Researcher: How does a binder grip helices where greasy side chains lie among lysines and other polar groups? The target is an LprI family lysozyme inhibitor from Aggregatibacter aphrophilus, and the binder is a nanobody, with both chains numbered sequentially.

Target: MIKYFEKYKVELNKSFKELVKVDENKLVIDSFKKSQILWNKFIIEDCKFMNSPMSLTQGEGYIIVYYECLEGHYNTRIKQINKMVDYIK

Starting nanobody: DVQLVESGGGLVNPGGSLRLSCAASGRTSIIFAMGWFRQAPGKEREFVVAILFDGTTRDAVSLEGRFTISRDNAKNTVYLQINSLRPEDTAVYYCASAAIIVGDGPISASDIDYWGQGTLVTVSS

Co-folded model of the target and the binder:
């Protein structure tokens, strides 16, 4: 398991919990949950694309590129959610 | 914030079936996923199955499809149907909920925000 990844999961989870805390509107929360499901599917496929067989290096290079790609998406998403939370507050 | 209450555990014969329930209450709007873990004596808690907000499910491949999750959104309740019970299924079964699940990998205990108290399932040997 890649422990480096857990930091971003924790930060994203914290951002979501703040959003729910500052906004009790069920329609907004459900819309975000739908967005989050689709976002997760997208980043997985996007980062698999970044490691396509036609551009593959061996073993450890593939793992690093894949996780670096995921990290970028997580950082962007966390900033987006935190900006929304700050705007509502 | 979220309380999870399991029910339905008990003693069953090998080959039998059992249905567990888990009702969520409190700030249930933060729940993105609900599911089940189990812990056999002397072992670590292991992932069994989960259902996400959009209805998609994830299950532990090693359980061979014998464990099925379903959800009643009106009651904030999930159910675990356990079929073809074996003595090695003896464990405390924990309901679990998470605010966010990300990635396509296995769900681990570290992904879980809230746990139930557990319900014991004993399969006679």
């Amino acid at each position: 398991m890649i422990k480096y990844f857990e930091k971003y999961k924790v930060e994203l989870n914290k951002s979501f919990k703040e959003l729910v805390k500052v906004d009790e509107n069920k329609l907004v929360i459900d819309s975000f949950k739908k967005s989050q499901i689709l976002w997760n599917k997208f980043i997985i496929e996007d980062c698999k694309f970044m490691n396509s067989p036609m551009s593959l290096t061996q073993g450890e290079g593939y793992i690093i590129v894949y996780y670096e790609c995921l990290e970028g998406h997580y950082n962007t998403r966390i900033k987006q959610i935190n900006k929304m939370v700050d705007y509502i507050k | 914030d979220v309380q999870l209450v399991e029910s339905g555990g008990g003693l069953v014969n090998p080959g039998g079936s059992l249905r567990l329930s888990c009702a969520a209450s409190g700030r249930t709007s933060i729940i993105f996923a609900m599911g089940w873990f189990r812990q056999a004596p002397g072992k670590e808690r292991e992932f069994v199955v989960a259902i996400l907000f959009d209805g998609t499910t994830r299950d532990a491949v090693s359980l061979e499809g014998r464990f099925t999750i379903s959800r009643d959104n009106a009651k904030n309740t999930v159910y675990l149907q356990i079929n073809s019970l074996r003595p090695e299924d003896t464990a405390v079964y924990y309901c679990a909920s998470a605010a966010i699940i990300v990635g396509d990998g296995p769900i681990s205990a570290s992904d879980i925000d809230y746990w139930g108290q557990g319900t014991l399932v004993t399969v006679s040997s």

Modeller: Every structure and binding change here is computed, not measured. Each step is compared with the current lead, initially this nanobody.

Researcher: What does I31T+R58P do to the strength of the complex?

Modeller: It is predicted to weaken it. Ile31 in CDR1 makes a backbone hydrogen bond to target Lys33, while Arg58 in CDR2 grazes target Asn40. The variant has no reliable placement. Proline may distort the backbone, but either edit could be responsible.

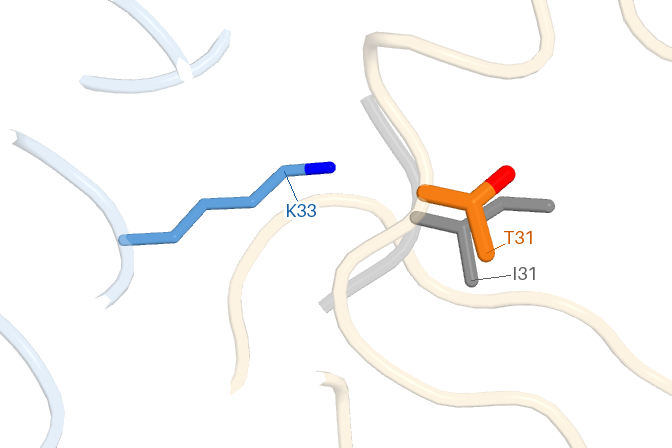
I31T beside target Lys33, with the old side chain gray, the new one orange and target residues blue. Throughout, dashed lines are the polar contacts of just the one model drawn; some don't hold up in repeat predictions, and the text doesn't count them.

Researcher: Is I100V something I'd regret ordering, binding-wise?

Modeller: Not really; predicted binding is about unchanged. Ile100 in CDR3 rests against the target's Leu12, Asn13, Phe16 and Gln36. The shorter valine keeps only the first two, apparently at little cost.

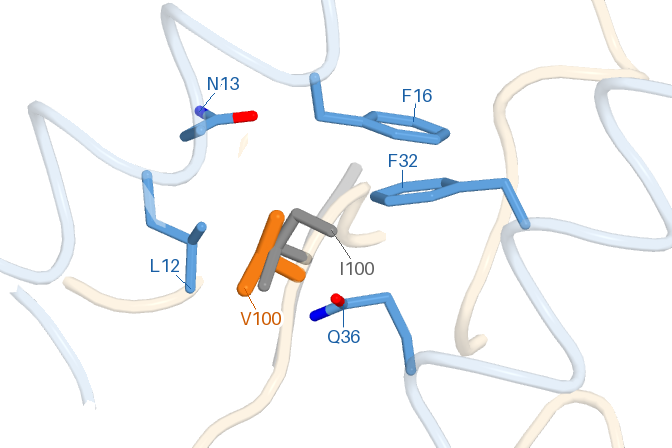
I100V among target Leu12, Asn13, Phe16 and Gln36.

Researcher: With T28Y+G103Y, would the binder hold on more firmly?

Modeller: No, less firmly, the prediction says. Thr28 in CDR1 only brushes target Lys33, while the backbone of Gly103 in CDR3 hydrogen-bonds to target Asn40. A ring may not fit where glycine sits, but the variant's position is uncertain and the edits are not separated.

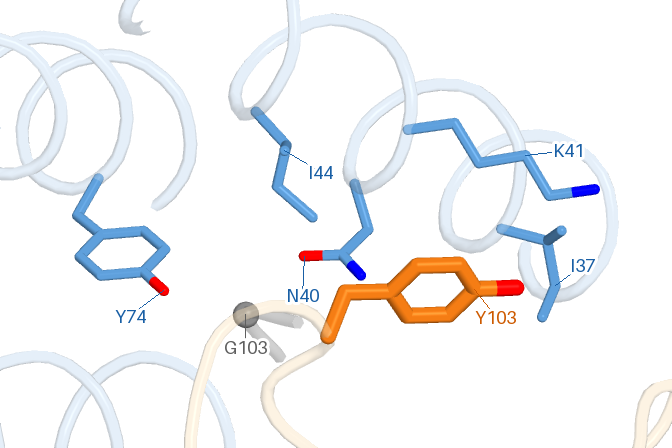
G103Y laid onto the earlier pose, near target Asn40, Ile44 and Tyr74.

Researcher: Is S108R+D111W predicted to strengthen or weaken binding?

Modeller: To strengthen it, so both CDR3 edits enter the current lead. Asp111 forms a salt bridge with target Lys9 but sits near the like-charged target Glu6. Tryptophan lies against both and hydrogen-bonds to each, reaching Lys9 through a backbone bond. Arg108 meets target Ile2, where serine had no lasting contact, and binder Ile100 gains a backbone bond to Lys9. Less repulsion and more buried surface plausibly help, though the credit belongs to the pair.

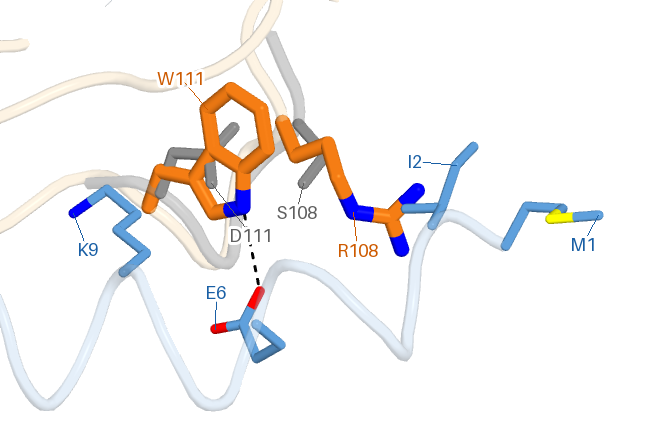
D111W and S108R with target Ile2, Glu6 and Lys9.

Researcher: What does I30R do to the complex?

Modeller: It weakens it in the prediction, leaving no dependable binding geometry. Ile30 in CDR1 sits against target Val20, and a charged side chain probably suits that nonpolar contact poorly.

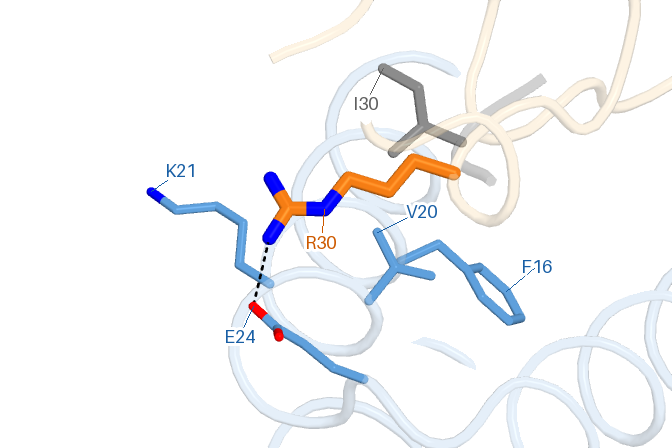
I30R near target Phe16 and Val20.

Researcher: Would I regret ordering D54S?

Modeller: Probably; expected binding gets worse. Asp54 in CDR2 touches target Ile37 and pairs with target Lys41. The variant cannot be placed with confidence, but serine has no charge to form that salt bridge, which is the likely cost.

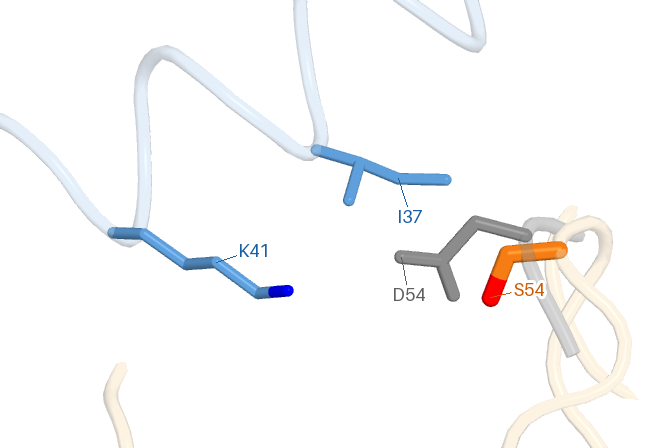
D54S beside target Ile37 and Lys41.

Researcher: Would S29D+A99L give a firmer hold?

Modeller: Yes, a far firmer one as modelled, and both edits join the current lead. Asp29 in CDR1 keeps serine's backbone bond to target Lys33. In CDR3, Ala99 touches only target Phe16, whereas leucine also reaches target Asn13 and Lys17. Binder Ile30 gains target Phe16, and binder Asp104 pairs with target Lys48. Meanwhile, binder Phe53 loses target Asp30 and Ile37, and binder Asp113 loses its bridge to Lys17. Better filling around Phe16 may explain the gain, as may added negative charge near a lysine-rich surface.

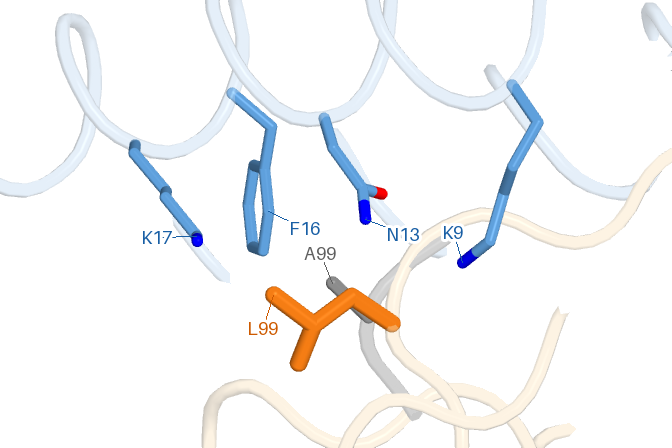
A99L against target Asn13, Phe16 and Lys17.

Researcher: Is D113F predicted to strengthen or weaken binding?

Modeller: To weaken it greatly, with no trustworthy pose. Asp113 in CDR3 now bridges to target Lys9 and hydrogen-bonds to target Asn13. A phenyl ring can replace neither interaction, which probably accounts for the drop.

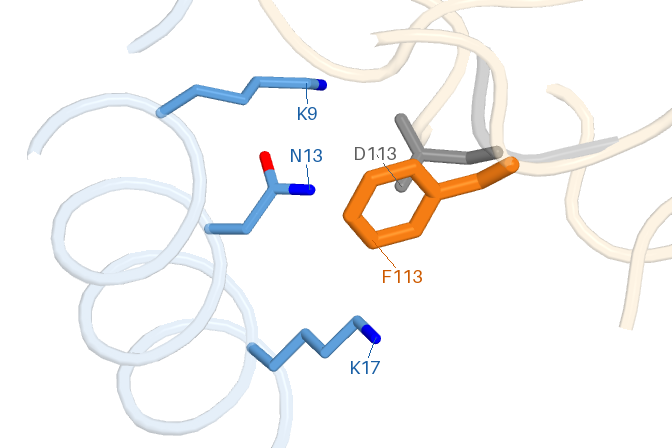
D113F laid onto the earlier pose, near target Lys9, Asn13 and Lys17.

Researcher: How does D29K+I31Y affect the strength of the complex?

Modeller: It is computed to weaken it sharply. Both original CDR1 residues make backbone bonds to target Lys33, and the variant finds no convincing position. A new lysine could repel Lys33, or tyrosine could reshape the loop; this pair cannot distinguish the two.

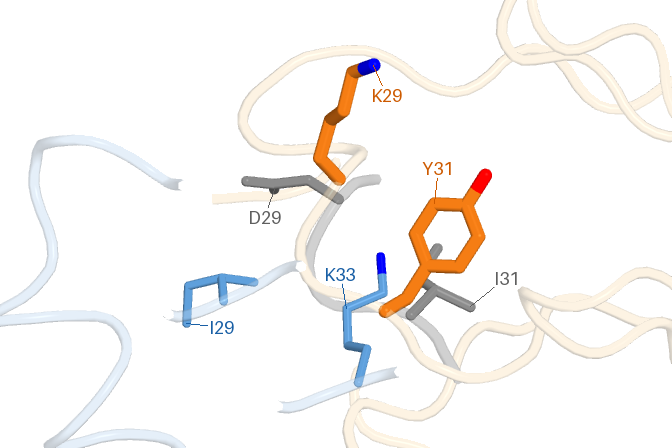
D29K and I31Y near target Ile29 and Lys33.

Researcher: Is I31L+F32M an order I'd regret?

Modeller: Not really; predicted binding stays about level, so the current lead stands. Leu31 preserves the backbone bond to target Lys33. Methionine keeps the ring's contacts with target Lys33, Gln36 and Ile37, but misses Phe16 and the target's own Phe32. Binder Ile100 gains packing against target Lys9 while losing Gln36 and a backbone bond to Asn13. Similar nonpolar side chains seem tolerated here.

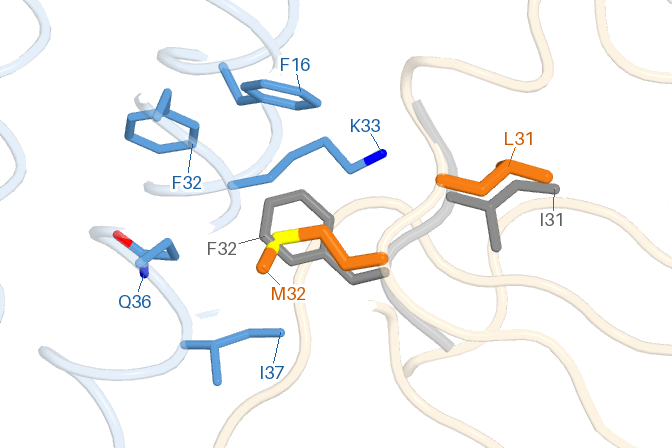
F32M and I31L with target Phe16, Phe32, Lys33, Gln36 and Ile37.

Researcher: With D104E, would the binder grip more firmly?

Modeller: No, about as firmly as before, by prediction. Both acids at this CDR3 position touch target Ile44 and pair with target Lys48, so the extra length seems immaterial. Small contact shifts in CDR1 and CDR2 bring no net benefit.

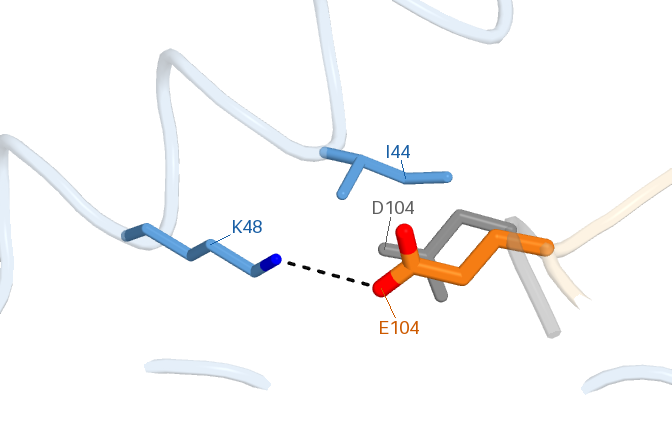
D104E beside target Ile44 and Lys48.

Researcher: Is V102H expected to strengthen or weaken binding?

Modeller: To weaken it. Val102 in CDR3 nestles against target Phe5, Lys9 and Tyr74. Histidine trades Phe5 for Leu12 and adds hydrogen bonds to target Asn13 and Tyr74. However, the binder loses Asp54's bridge to Lys41, Ile100's backbone bond to Lys9 and Ile30's contact with Phe16, while its Arg108 approaches the like-charged Lys9. The larger, polar ring may push the wider interface out of register.

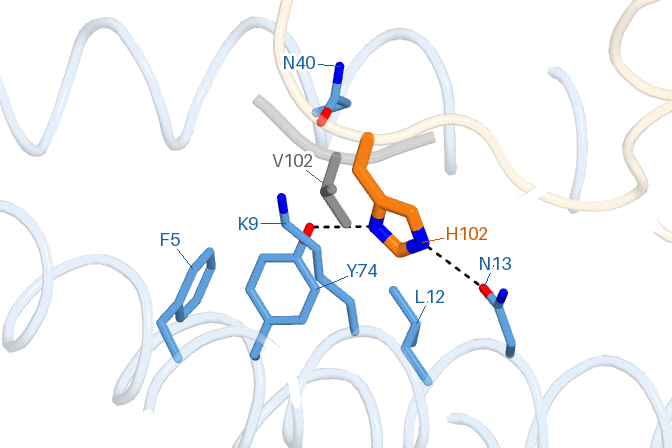
V102H among target Phe5, Lys9, Leu12, Asn13 and Tyr74.

Researcher: What does A98T do to the complex?

Modeller: It strengthens it in the prediction and is carried into the current lead. Ala98 in CDR3 hardly reaches target Lys9, while threonine hydrogen-bonds to it. A small hydroxyl-bearing side chain seems to add a partner without displacing others.

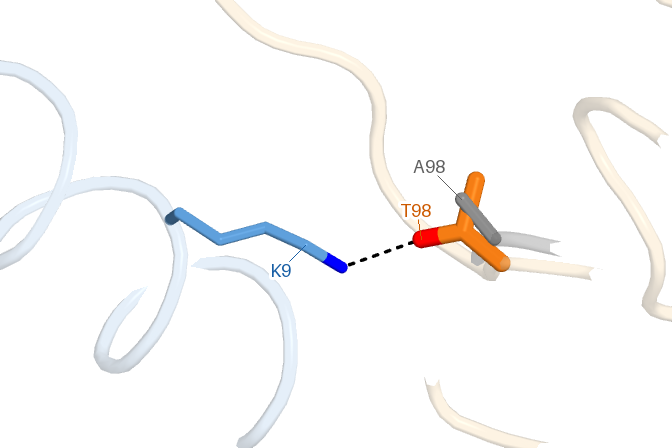
A98T beside target Lys9.

Researcher: Would I regret L99F?

Modeller: Probably; modelled binding gets worse. Phenylalanine touches the same target residues as leucine, Asn13, Phe16 and Lys17, while binder Ile100 loses target Gln36. The contacts explain little, though the rigid ring may fit less comfortably.

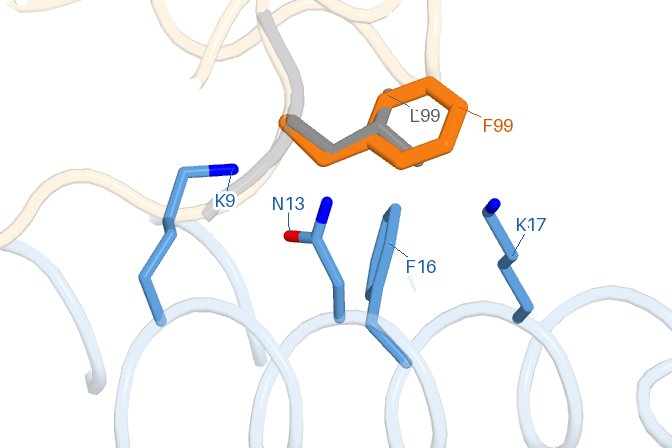
L99F against target Asn13, Phe16 and Lys17.

Researcher: Would I100V+I101V make the hold firmer?

Modeller: No, it is predicted to be about the same. Val100 keeps the backbone bonds to target Lys9 and Asn13 and still touches Leu12 and Phe16, giving up packing against target Asn13, Phe32 and Gln36. Binder position 101 just skims target Asn40 either way. Again, isoleucine's extra reach seems dispensable, and the current lead stays.

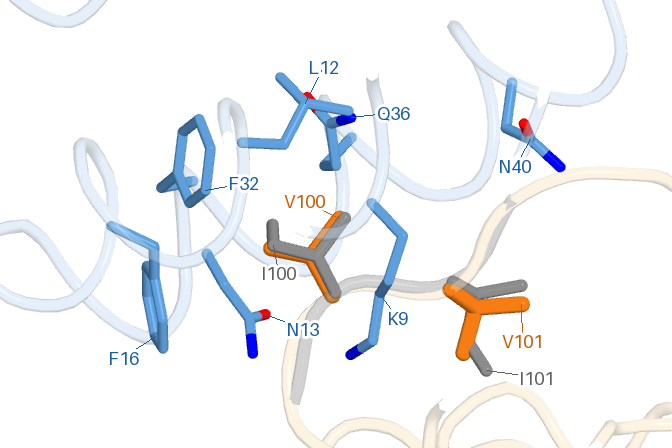
I100V and I101V with target Lys9, Leu12, Asn13, Phe16 and Asn40.

Researcher: Is D54R+R58L predicted to strengthen or weaken binding?

Modeller: To weaken it severely, with no settled pose. Arginine puts positive charge where Asp54 pairs with target Lys41, and leucine replaces Arg58, which has only a marginal contact with target Asn40. The serine result makes the lost acid a reasonable suspect, but position 58 may contribute.

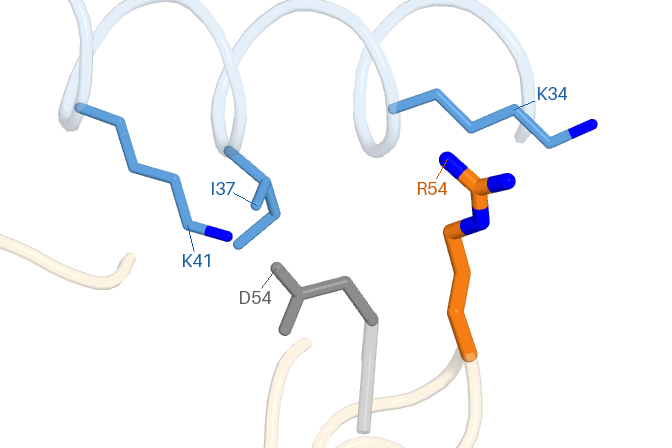
D54R near target Lys34, Ile37 and Lys41.

Researcher: What does G103P do to the strength of the complex?

Modeller: It causes a large predicted loss and leaves the placement unresolved. Proline restricts the backbone and lacks an amide hydrogen, so it may disrupt the turn that lets Gly103 bond to target Asn40.

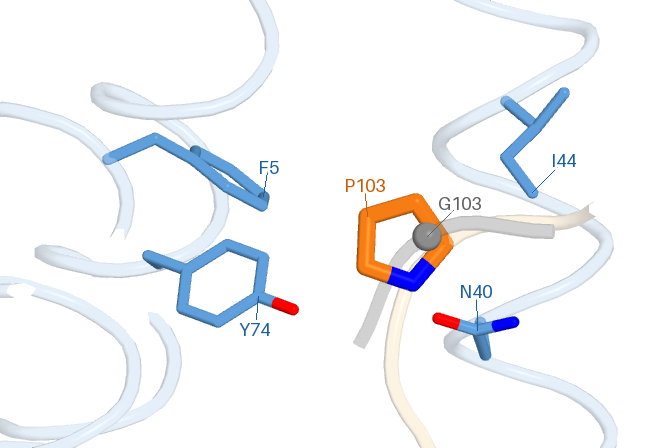
G103P near target Phe5, Asn40, Ile44 and Tyr74.

Researcher: Is G103R+S110E something I'd regret ordering?

Modeller: Probably; predicted binding is far worse, with no credible arrangement. Ser110 in CDR3 hydrogen-bonds to target Glu6, which glutamate could repel. Arginine, like tyrosine and proline, may lack the room or flexibility that glycine enjoys beside target Asn40. Either edit could be responsible.

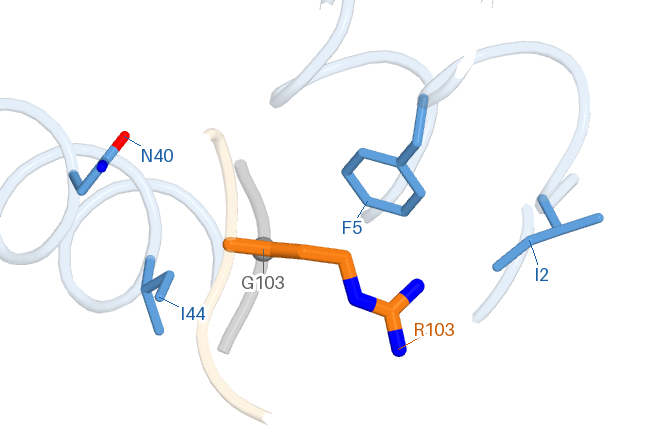
G103R near target Ile2, Phe5, Asn40 and Ile44.

Researcher: Which design comes out best overall?

Modeller: The one carrying S29D+A98T+A99L+S108R+D111W. It is predicted to bind far better than the start, with a confidently modelled interface.

Final nanobody: DVQLVESGGGLVNPGGSLRLSCAASGRTDIIFAMGWFRQAPGKEREFVVAILFDGTTRDAVSLEGRFTISRDNAKNTVYLQINSLRPEDTAVYYCASTLIIVGDGPIRASWIDYWGQGTLVTVSS

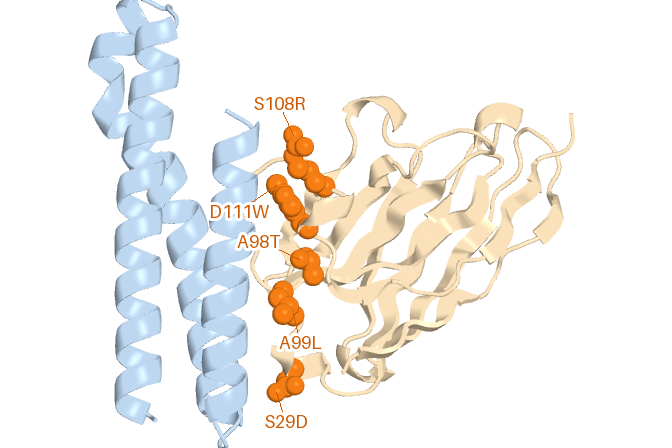
The final complex, with the target pale blue, the binder pale orange and the changed side chains as orange spheres.

Researcher: So what does this target want from a binder?

Modeller: The predictions favor a nonpolar center, with binder Ile30, Phe32, Leu99 and Ile100 around target Phe16, and compact Val102 against target Phe5 and Tyr74. Modest changes are tolerated at binder positions 31, 32, 100, 101 and 104.

Around that center, they favor polar partners for the target's lysines: Asp54 for Lys41, Asp113 and Thr98 for Lys9, and the CDR1 backbone for Lys33. Gly103 supplies a backbone bond to target Asn40, and Ser110 bonds to target Glu6. Trp111, lying across target Glu6 and Lys9, is supported only together with Arg108, as Asp29 is with Leu99.

They disfavor removing the acids at binder positions 54 and 113, placing arginine at 30, putting phenylalanine at 99 or histidine at 102, and replacing Gly103. Extra local contacts seem to help only when the rest of the interface can accommodate them.